Interviewer: Which surface of the target does the binder cover?

Designer: A patch of the type VII secretion protein YukD, from Lewinellaceae, where a strand runs beside a helix. Acidic side chains surround a hydrophobic strip there. The binder is a nanobody.

Interviewer: The target sequence is: MSDFLNIVVRVMPGGEQLDVELPRFSTGQEILEGLLSENVAPRQTQQGEPLFYELISKTGNVRIEDHKTLHDLGIHDGETILLVPDLVAGSRIDR

The starting nanobody is: QVQLVESGGGSVQAGGSLRLSCAASGYTSSIEAMGWFRQAPGKEREGVAALLIKYGIKYYADSVKGRFTVSLDNAKNTVYLQMNSLKPEDTALYYCAAGRNTDGFYSDPSYVDYWGQGTQVTVSA

Modelled complex:
């Protein structure tokens, strides 16, 4: 079992795709922080309001929770993960 | 204060393989990202592969997905680029790159803090 998974990240809503290897045992929070560090998606609206994101497994239609790893969630090699803005969460709590 | 030395470049026939190495020396504890960029004549320098050491995430250019693999040997402060199934379009000067943080490292070369001198890769048809 490889320590890395080949993943296509699709940045929503535009649909741009990123070819990455993600660590199998990294948490959703760590993956999200690393992806956003590369400026692949805006982190603020034009008015300066924060934008937050969540990761969603396309195959399972399930949120990749902050404290769960890709291994915990059974994410397989070659899967597509969506990076989706979560405007409902705003600056307070992501779910 | 960080020096990057590439090796492993050369000439190979299409379909062949090469492995590039980049040894970092100096104040290497400050490095949080390492990777590879390339520049063909008349073209802009483009990202090929990068490893965000803090996060363990590896990024790849669309054109090299499935053919190239980036890896890091922490003990030697050396990043590798394994290049398989090489095509003539891969011919370029390959540069090792390192950053003191991960912000924008792969997506924006202006965030690269240290560059190597480059090593030539030539792939003949």
């Amino acid at each position: 079992m490889s320590d890395f998974l080949n993943i296509v990240v699709r940045v929503m809503p535009g649909g741009e795709q990123l070819d990455v290897e993600l660590p199998r045992f990294s948490t959703g929070q760590e993956i999200l922080e690393g992806l956003l560090s590369e400026n692949v998606a805006p982190r603020q609206t034009q008015q300066g309001e924060p934008l937050f994101y969540e990761l969603i497994s396309k195959t399972g239609n399930v949120r990749i929770e902050d404290h769960k790893t890709l291994h915990d969630l059974g994410i397989h090699d070659g899967e597509t993960i969506l990076l989706v803005p979560d405007l409902v969460a705003g600056s307070r709590i992501d779910r | 204060q960080v020096q990057l030395v590439e090796s492993g470049g050369g000439s190979v026939q299409a379909g062949g393989s090469l492995r590039l190495s980049c040894a970092a020396s100096g104040y290497t504890s400050s490095i949080e990202a390492m990777g590879w960029f390339r520049q063909a004549p008349g073209k802009e320098r483009e990202g090929v592969a990068a490893l965000l050491i803090k996060y363990g995430i590896k990024y790849y250019a669309d054109s090299v997905k499935g053919r190239f693999t980036v890896s890091l040997d922490n003990a030697k402060n050396t990043v590798y680029l394994q290049m398989n199934s090489l095509k003539p379009e891969d011919t370029a000067l390959y540069y090792c790159a390192a950053g003191r943080n991960t912000d924008g490292f792969y997506s924006d070369p202006s965030y690269v803090d240290y560059w190597g001198q480059g090593t030539q890769v030539t792939v003949s048809a």

How do they meet?

Designer: Numbering each chain sequentially, the nanobody's CDR2 region lies along target strand residues Asp19 to Glu21 and against the helix, while CDR3 reaches target Glu38. All structures and binding effects here are computed predictions, not measurements. Each candidate is compared with the reference, the best design so far.

Interviewer: After mutating Leu52 to Arg in CDR2, does predicted binding go down?

Designer: Yes, sharply. Leu52 rests against target Glu38, and with arginine the model finds no reliable complex. A positive charge looks attractive beside glutamate, but this spot may need a compact, nonpolar side chain.

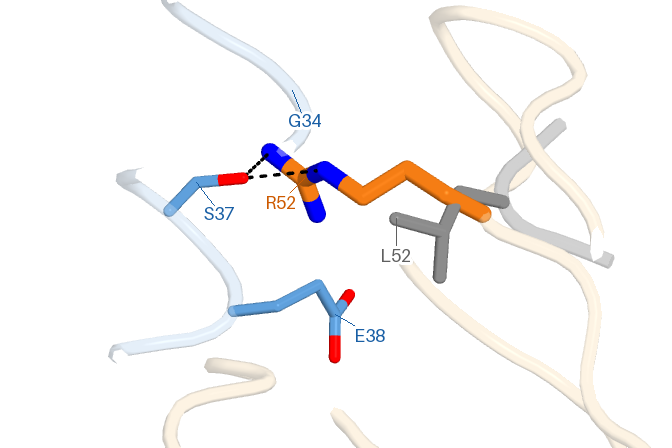
Leu52 to Arg near target Ser37 and Glu38, with the old side chain gray, the new one orange and target residues blue. Only one of the repeated predictions is pictured each time, with dashes for its possible hydrogen bonds; the description keeps to bonds found in a majority of the models.

Interviewer: Does Tyr55 to Trp tend to improve or spoil binding?

Designer: It is predicted to improve it. Tyrosine covers Glu33 and Gly34 on the target helix, and tryptophan also reaches Glu30 and Ser37. Glycine leaves a flat patch that probably suits the broader ring. This candidate becomes the reference.

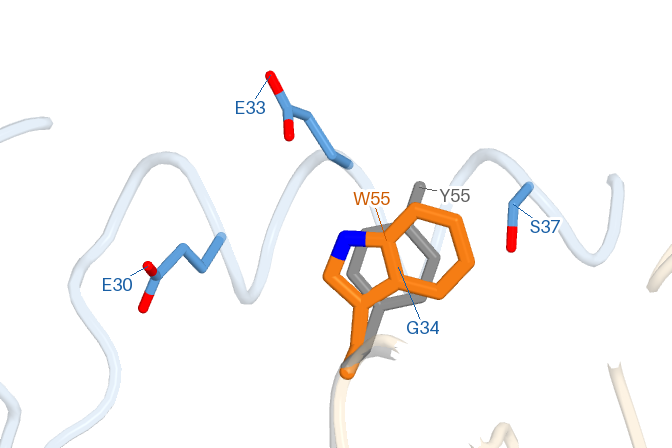
Tyr55 to Trp beside target Glu30, Glu33, Gly34 and Ser37.

Interviewer: Verdict on Ile57 to Thr?

Designer: Highly detrimental in the prediction. Isoleucine nestles against target Leu22, Gly34 and Leu35, whereas threonine yields no dependable binding arrangement. A smaller, polar side chain probably serves that hydrophobic strip poorly.

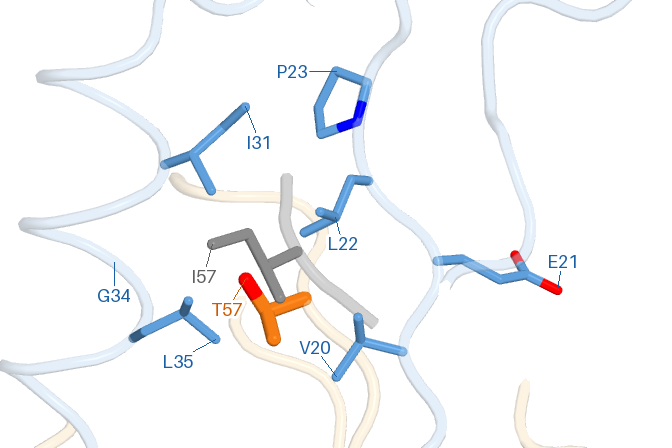
Ile57 to Thr among target Leu22, Ile31, Gly34 and Leu35.

Interviewer: What does Asp103 to Pro, in CDR3, do to affinity?

Designer: It lowers predicted affinity greatly. Aspartate hydrogen-bonds to target Asn39, and with proline the complex cannot be placed with confidence. Proline removes that bonding group and restricts the backbone, so it may also distort the loop.

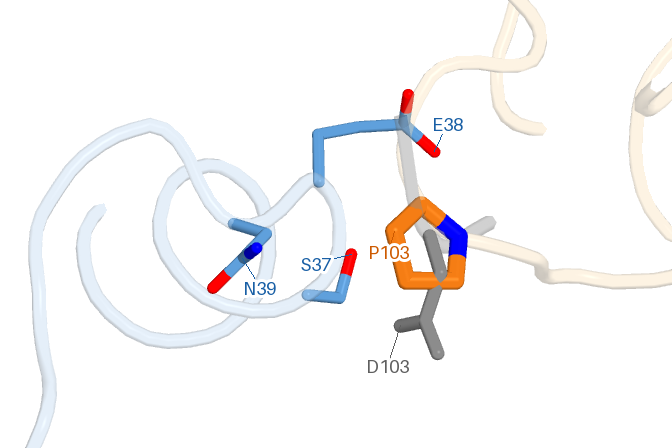
Asp103 to Pro near target Ser37, Glu38 and Asn39.

Interviewer: Can Tyr59 to Val out-bind the reference?

Designer: No, they roughly tie in the model. Tyrosine touches target Val20, Leu35 and Glu38, while valine keeps only Val20. CDR3 gains hydrogen bonds around the helix end, but other contacts go, including the salt bridge from nanobody Lys58 to target Glu21. These changes may cancel, so tyrosine stays.

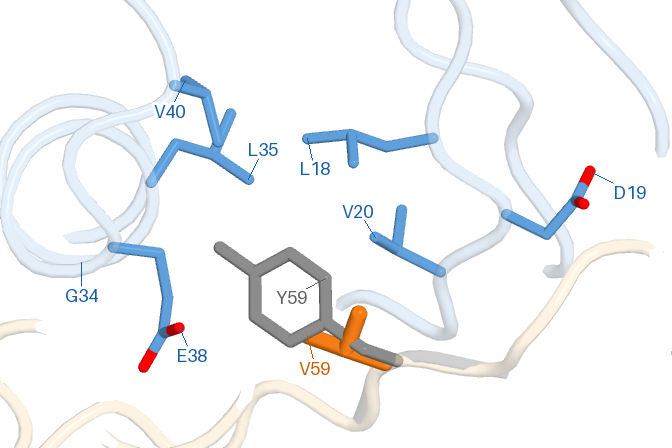
Tyr59 to Val near target Val20, Leu35 and Glu38.

Interviewer: Evaluate the effect of Tyr59 to His.

Designer: Predicted affinity increases. Histidine keeps target Val20 and Glu38, exchanges Leu35 for Leu18, and adds a hydrogen bond to Glu38. Its small polar ring may suit this border between hydrophobic and acidic surface, although CDR3 contacts shift too. This is the new reference.

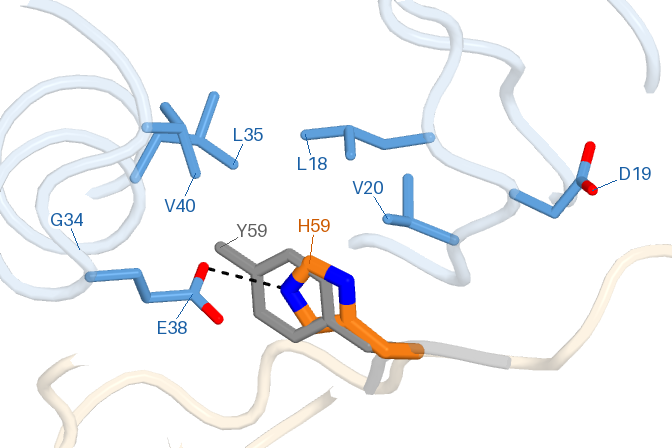
Tyr59 to His near target Leu18, Val20, Leu35 and Glu38.

Interviewer: With His59 to Ile and Tyr106 to Arg together, does binding drop?

Designer: No, it is predicted to rise. Isoleucine retains only the contact with target Val20. In CDR3, Tyr106 only grazes target Glu38, but arginine forms a salt bridge and a backbone hydrogen bond with it and also touches Val40. The charge pairing is a plausible cause, though this candidate cannot separate the mutations. Both enter the reference.

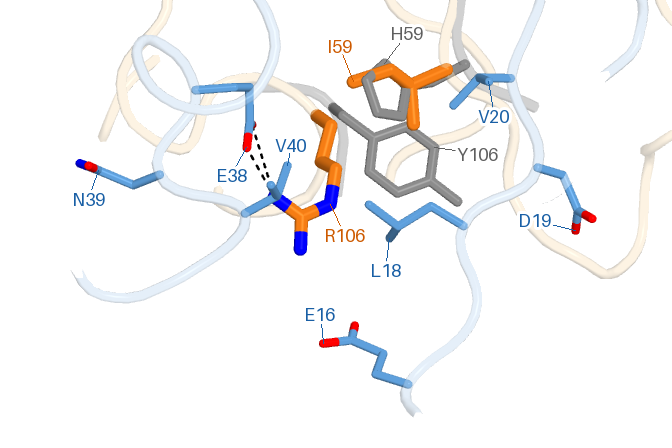
His59 to Ile and Tyr106 to Arg near target Val20, Glu38 and Val40.

Interviewer: Do Trp55 to Tyr and Thr102 to Ser together help or hurt?

Designer: They are expected to hurt. The smaller ring gives up target Glu30 and Ser37. Thr102 hydrogen-bonds to both the side chain and backbone of Ser37, and serine loses the backbone bond. Either change could contribute.

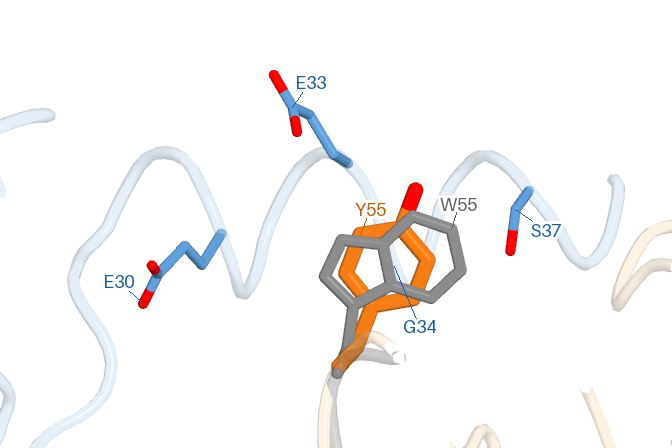
Trp55 to Tyr beside target Glu30, Glu33, Gly34 and Ser37.

Interviewer: Your verdict on Phe105 to Leu with Arg106 to Phe?

Designer: Strongly detrimental, as modelled. Both positions keep their backbone hydrogen bonds to target Glu38, but Phe106 lacks arginine's salt bridge and its packing against Glu38 and Val40. The bridge from nanobody Lys58 to target Glu21 also disappears. Lost charge pairing may matter, but the leucine could share the blame.

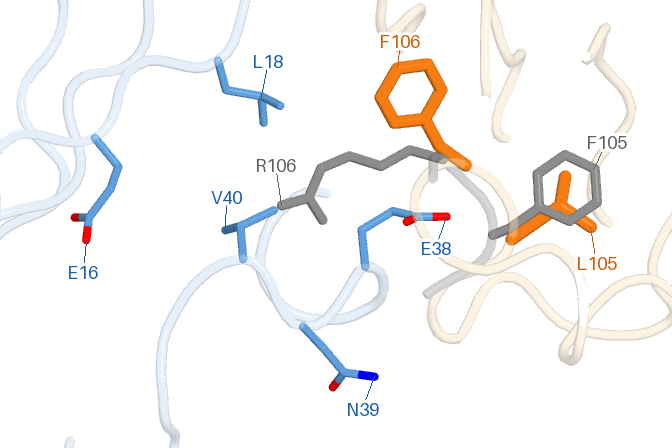
Phe105 to Leu and Arg106 to Phe near target Glu38 and Val40.

Interviewer: What does Arg106 to Trp do on its own?

Designer: It lowers computed affinity. Tryptophan preserves the backbone bond and packing with target Glu38, but loses the salt bridge and Val40. That suggests bulk cannot stand in for positive charge here.

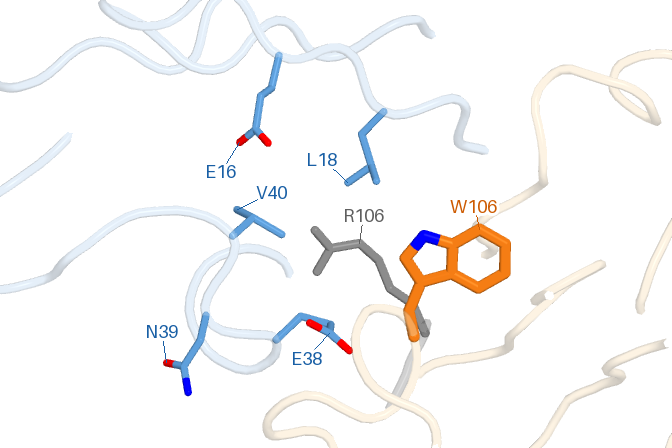
Arg106 to Trp near target Glu38 and Val40.

Interviewer: Can Thr102 to Ser alone beat the reference?

Designer: No, it is predicted to fall short. Serine again keeps just the side-chain bond to target Ser37. Nanobody Asp103 lets go of target Asn39, and Gly104 switches its backbone bond from target Glu38 to Ser37. Threonine's methyl group may help hold the loop in position.

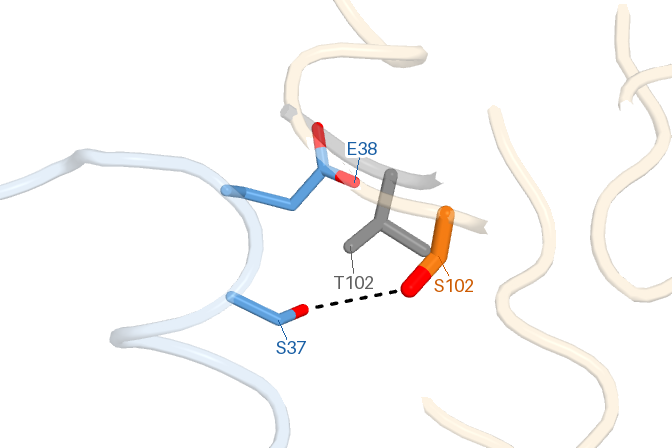
Thr102 to Ser beside target Ser37 and Glu38.

Interviewer: Assess Ile57 to Met.

Designer: Modelled affinity decreases. Both side chains touch target Leu22, Ile31, Gly34 and Leu35, so the local contacts don't explain it. Several CDR3 hydrogen bonds are lost, perhaps because flexible methionine seats the nanobody differently from branched isoleucine.

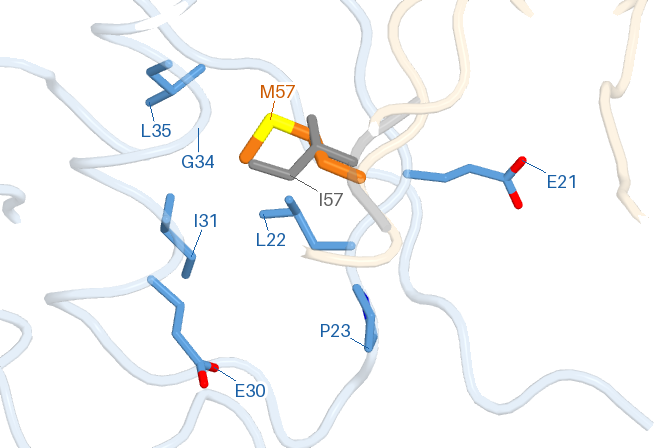
Ile57 to Met among target Leu22, Ile31, Gly34 and Leu35.

Interviewer: After Phe105 to Asn, does binding go down?

Designer: Yes, in the prediction. Phe105 bonds to target Glu38 through its backbone, while asparagine hardly reaches that residue. Neighboring Gly104 loses its Glu38 bond too, and Arg106 leaves target Val40. The ring may support the loop's shape.

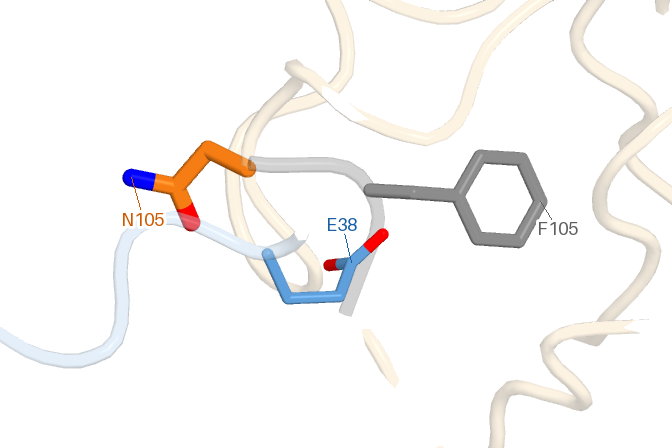
Phe105 to Asn beside target Glu38.

Interviewer: Does Phe105 to Tyr improve or spoil things?

Designer: It spoils predicted binding badly. Tyrosine makes no stable target contact, and the backbone bonds from positions 104, 105 and 106 to target Glu38 all vanish, as does the Lys58 salt bridge. The added hydroxyl may not fit where the ring sits, displacing the loop.

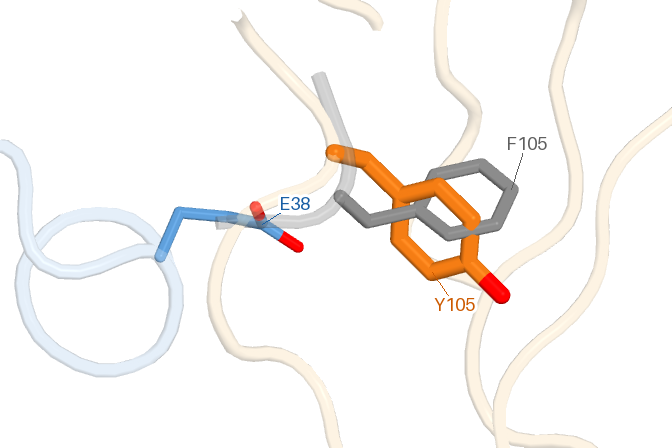
Phe105 to Tyr beside target Glu38.

Interviewer: And the verdict on Thr102 to Leu with Phe105 to Leu?

Designer: Detrimental, by the model. Leu102 trades threonine's bonds to target Ser37 for a backbone bond to Glu38, while Leu105 loses its bond and only brushes Glu38. Arg106 loses its hold on Glu38, salt bridge included. The loop seems to rearrange, and neither mutation can be singled out.

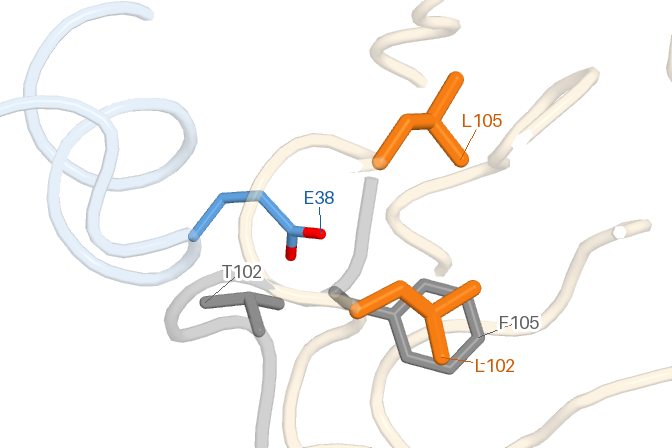
Thr102 to Leu and Phe105 to Leu near target Glu38, with the old binder overlaid on the new pose.

Interviewer: What does Gly56 to Ile do to affinity?

Designer: Nothing meaningful is predicted. Glycine skims target Phe4, Glu21 and Pro23, and isoleucine settles against Phe4. But nanobody Ile57 loses target Leu35 and Lys58 loses its salt bridge, which may offset the gain. Glycine stays.

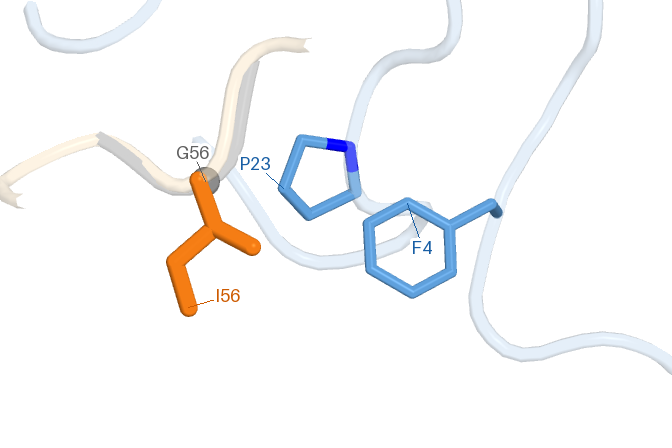
Gly56 to Ile near target Phe4 and Pro23.

Interviewer: Which design is best overall?

Designer: The one carrying Tyr55 to Trp, Tyr59 to Ile and Tyr106 to Arg. It is predicted to bind far better than the start, with a confidently modelled interface.

Its sequence is: QVQLVESGGGSVQAGGSLRLSCAASGYTSSIEAMGWFRQAPGKEREGVAALLIKWGIKIYADSVKGRFTVSLDNAKNTVYLQMNSLKPEDTALYYCAAGRNTDGFRSDPSYVDYWGQGTQVTVSA

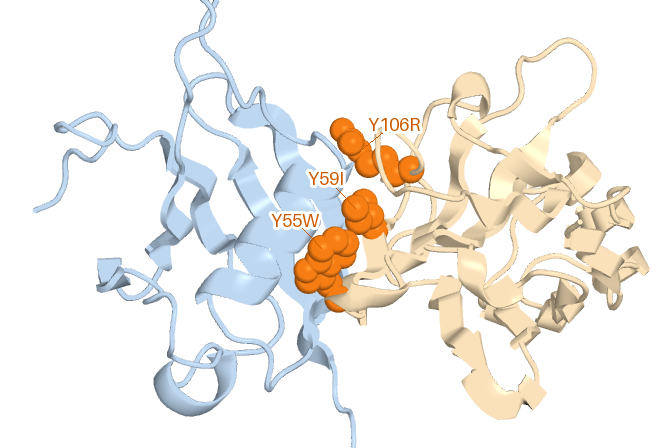
The final complex, with the target pale blue, the binder pale orange and side chains that differ from the start as orange spheres.

Interviewer: So what does this target want from a binder?

Designer: Against the helix and hydrophobic strip, the predictions favor a broad ring at nanobody position 55, isoleucine at 57 and leucine at 52. Position 59 is more tolerant, with every residue tried touching target Val20. Along the strand, nanobody Lys58 and Tyr60 make backbone bonds, while Lys58 and Lys65 pair with target Glu21 and Asp19, though none of those positions is varied.

At the helix end, the predictions favor Thr102 bonding to target Ser37, Asp103 to Asn39, and a loop that presents its backbone to Glu38, with phenylalanine at 105 and positive arginine at 106. They argue against arginine at 52, a polar or more flexible residue at 57, proline at 103 and an uncharged ring at 106. Even conservative swaps at 102 and 105 are expected to weaken binding.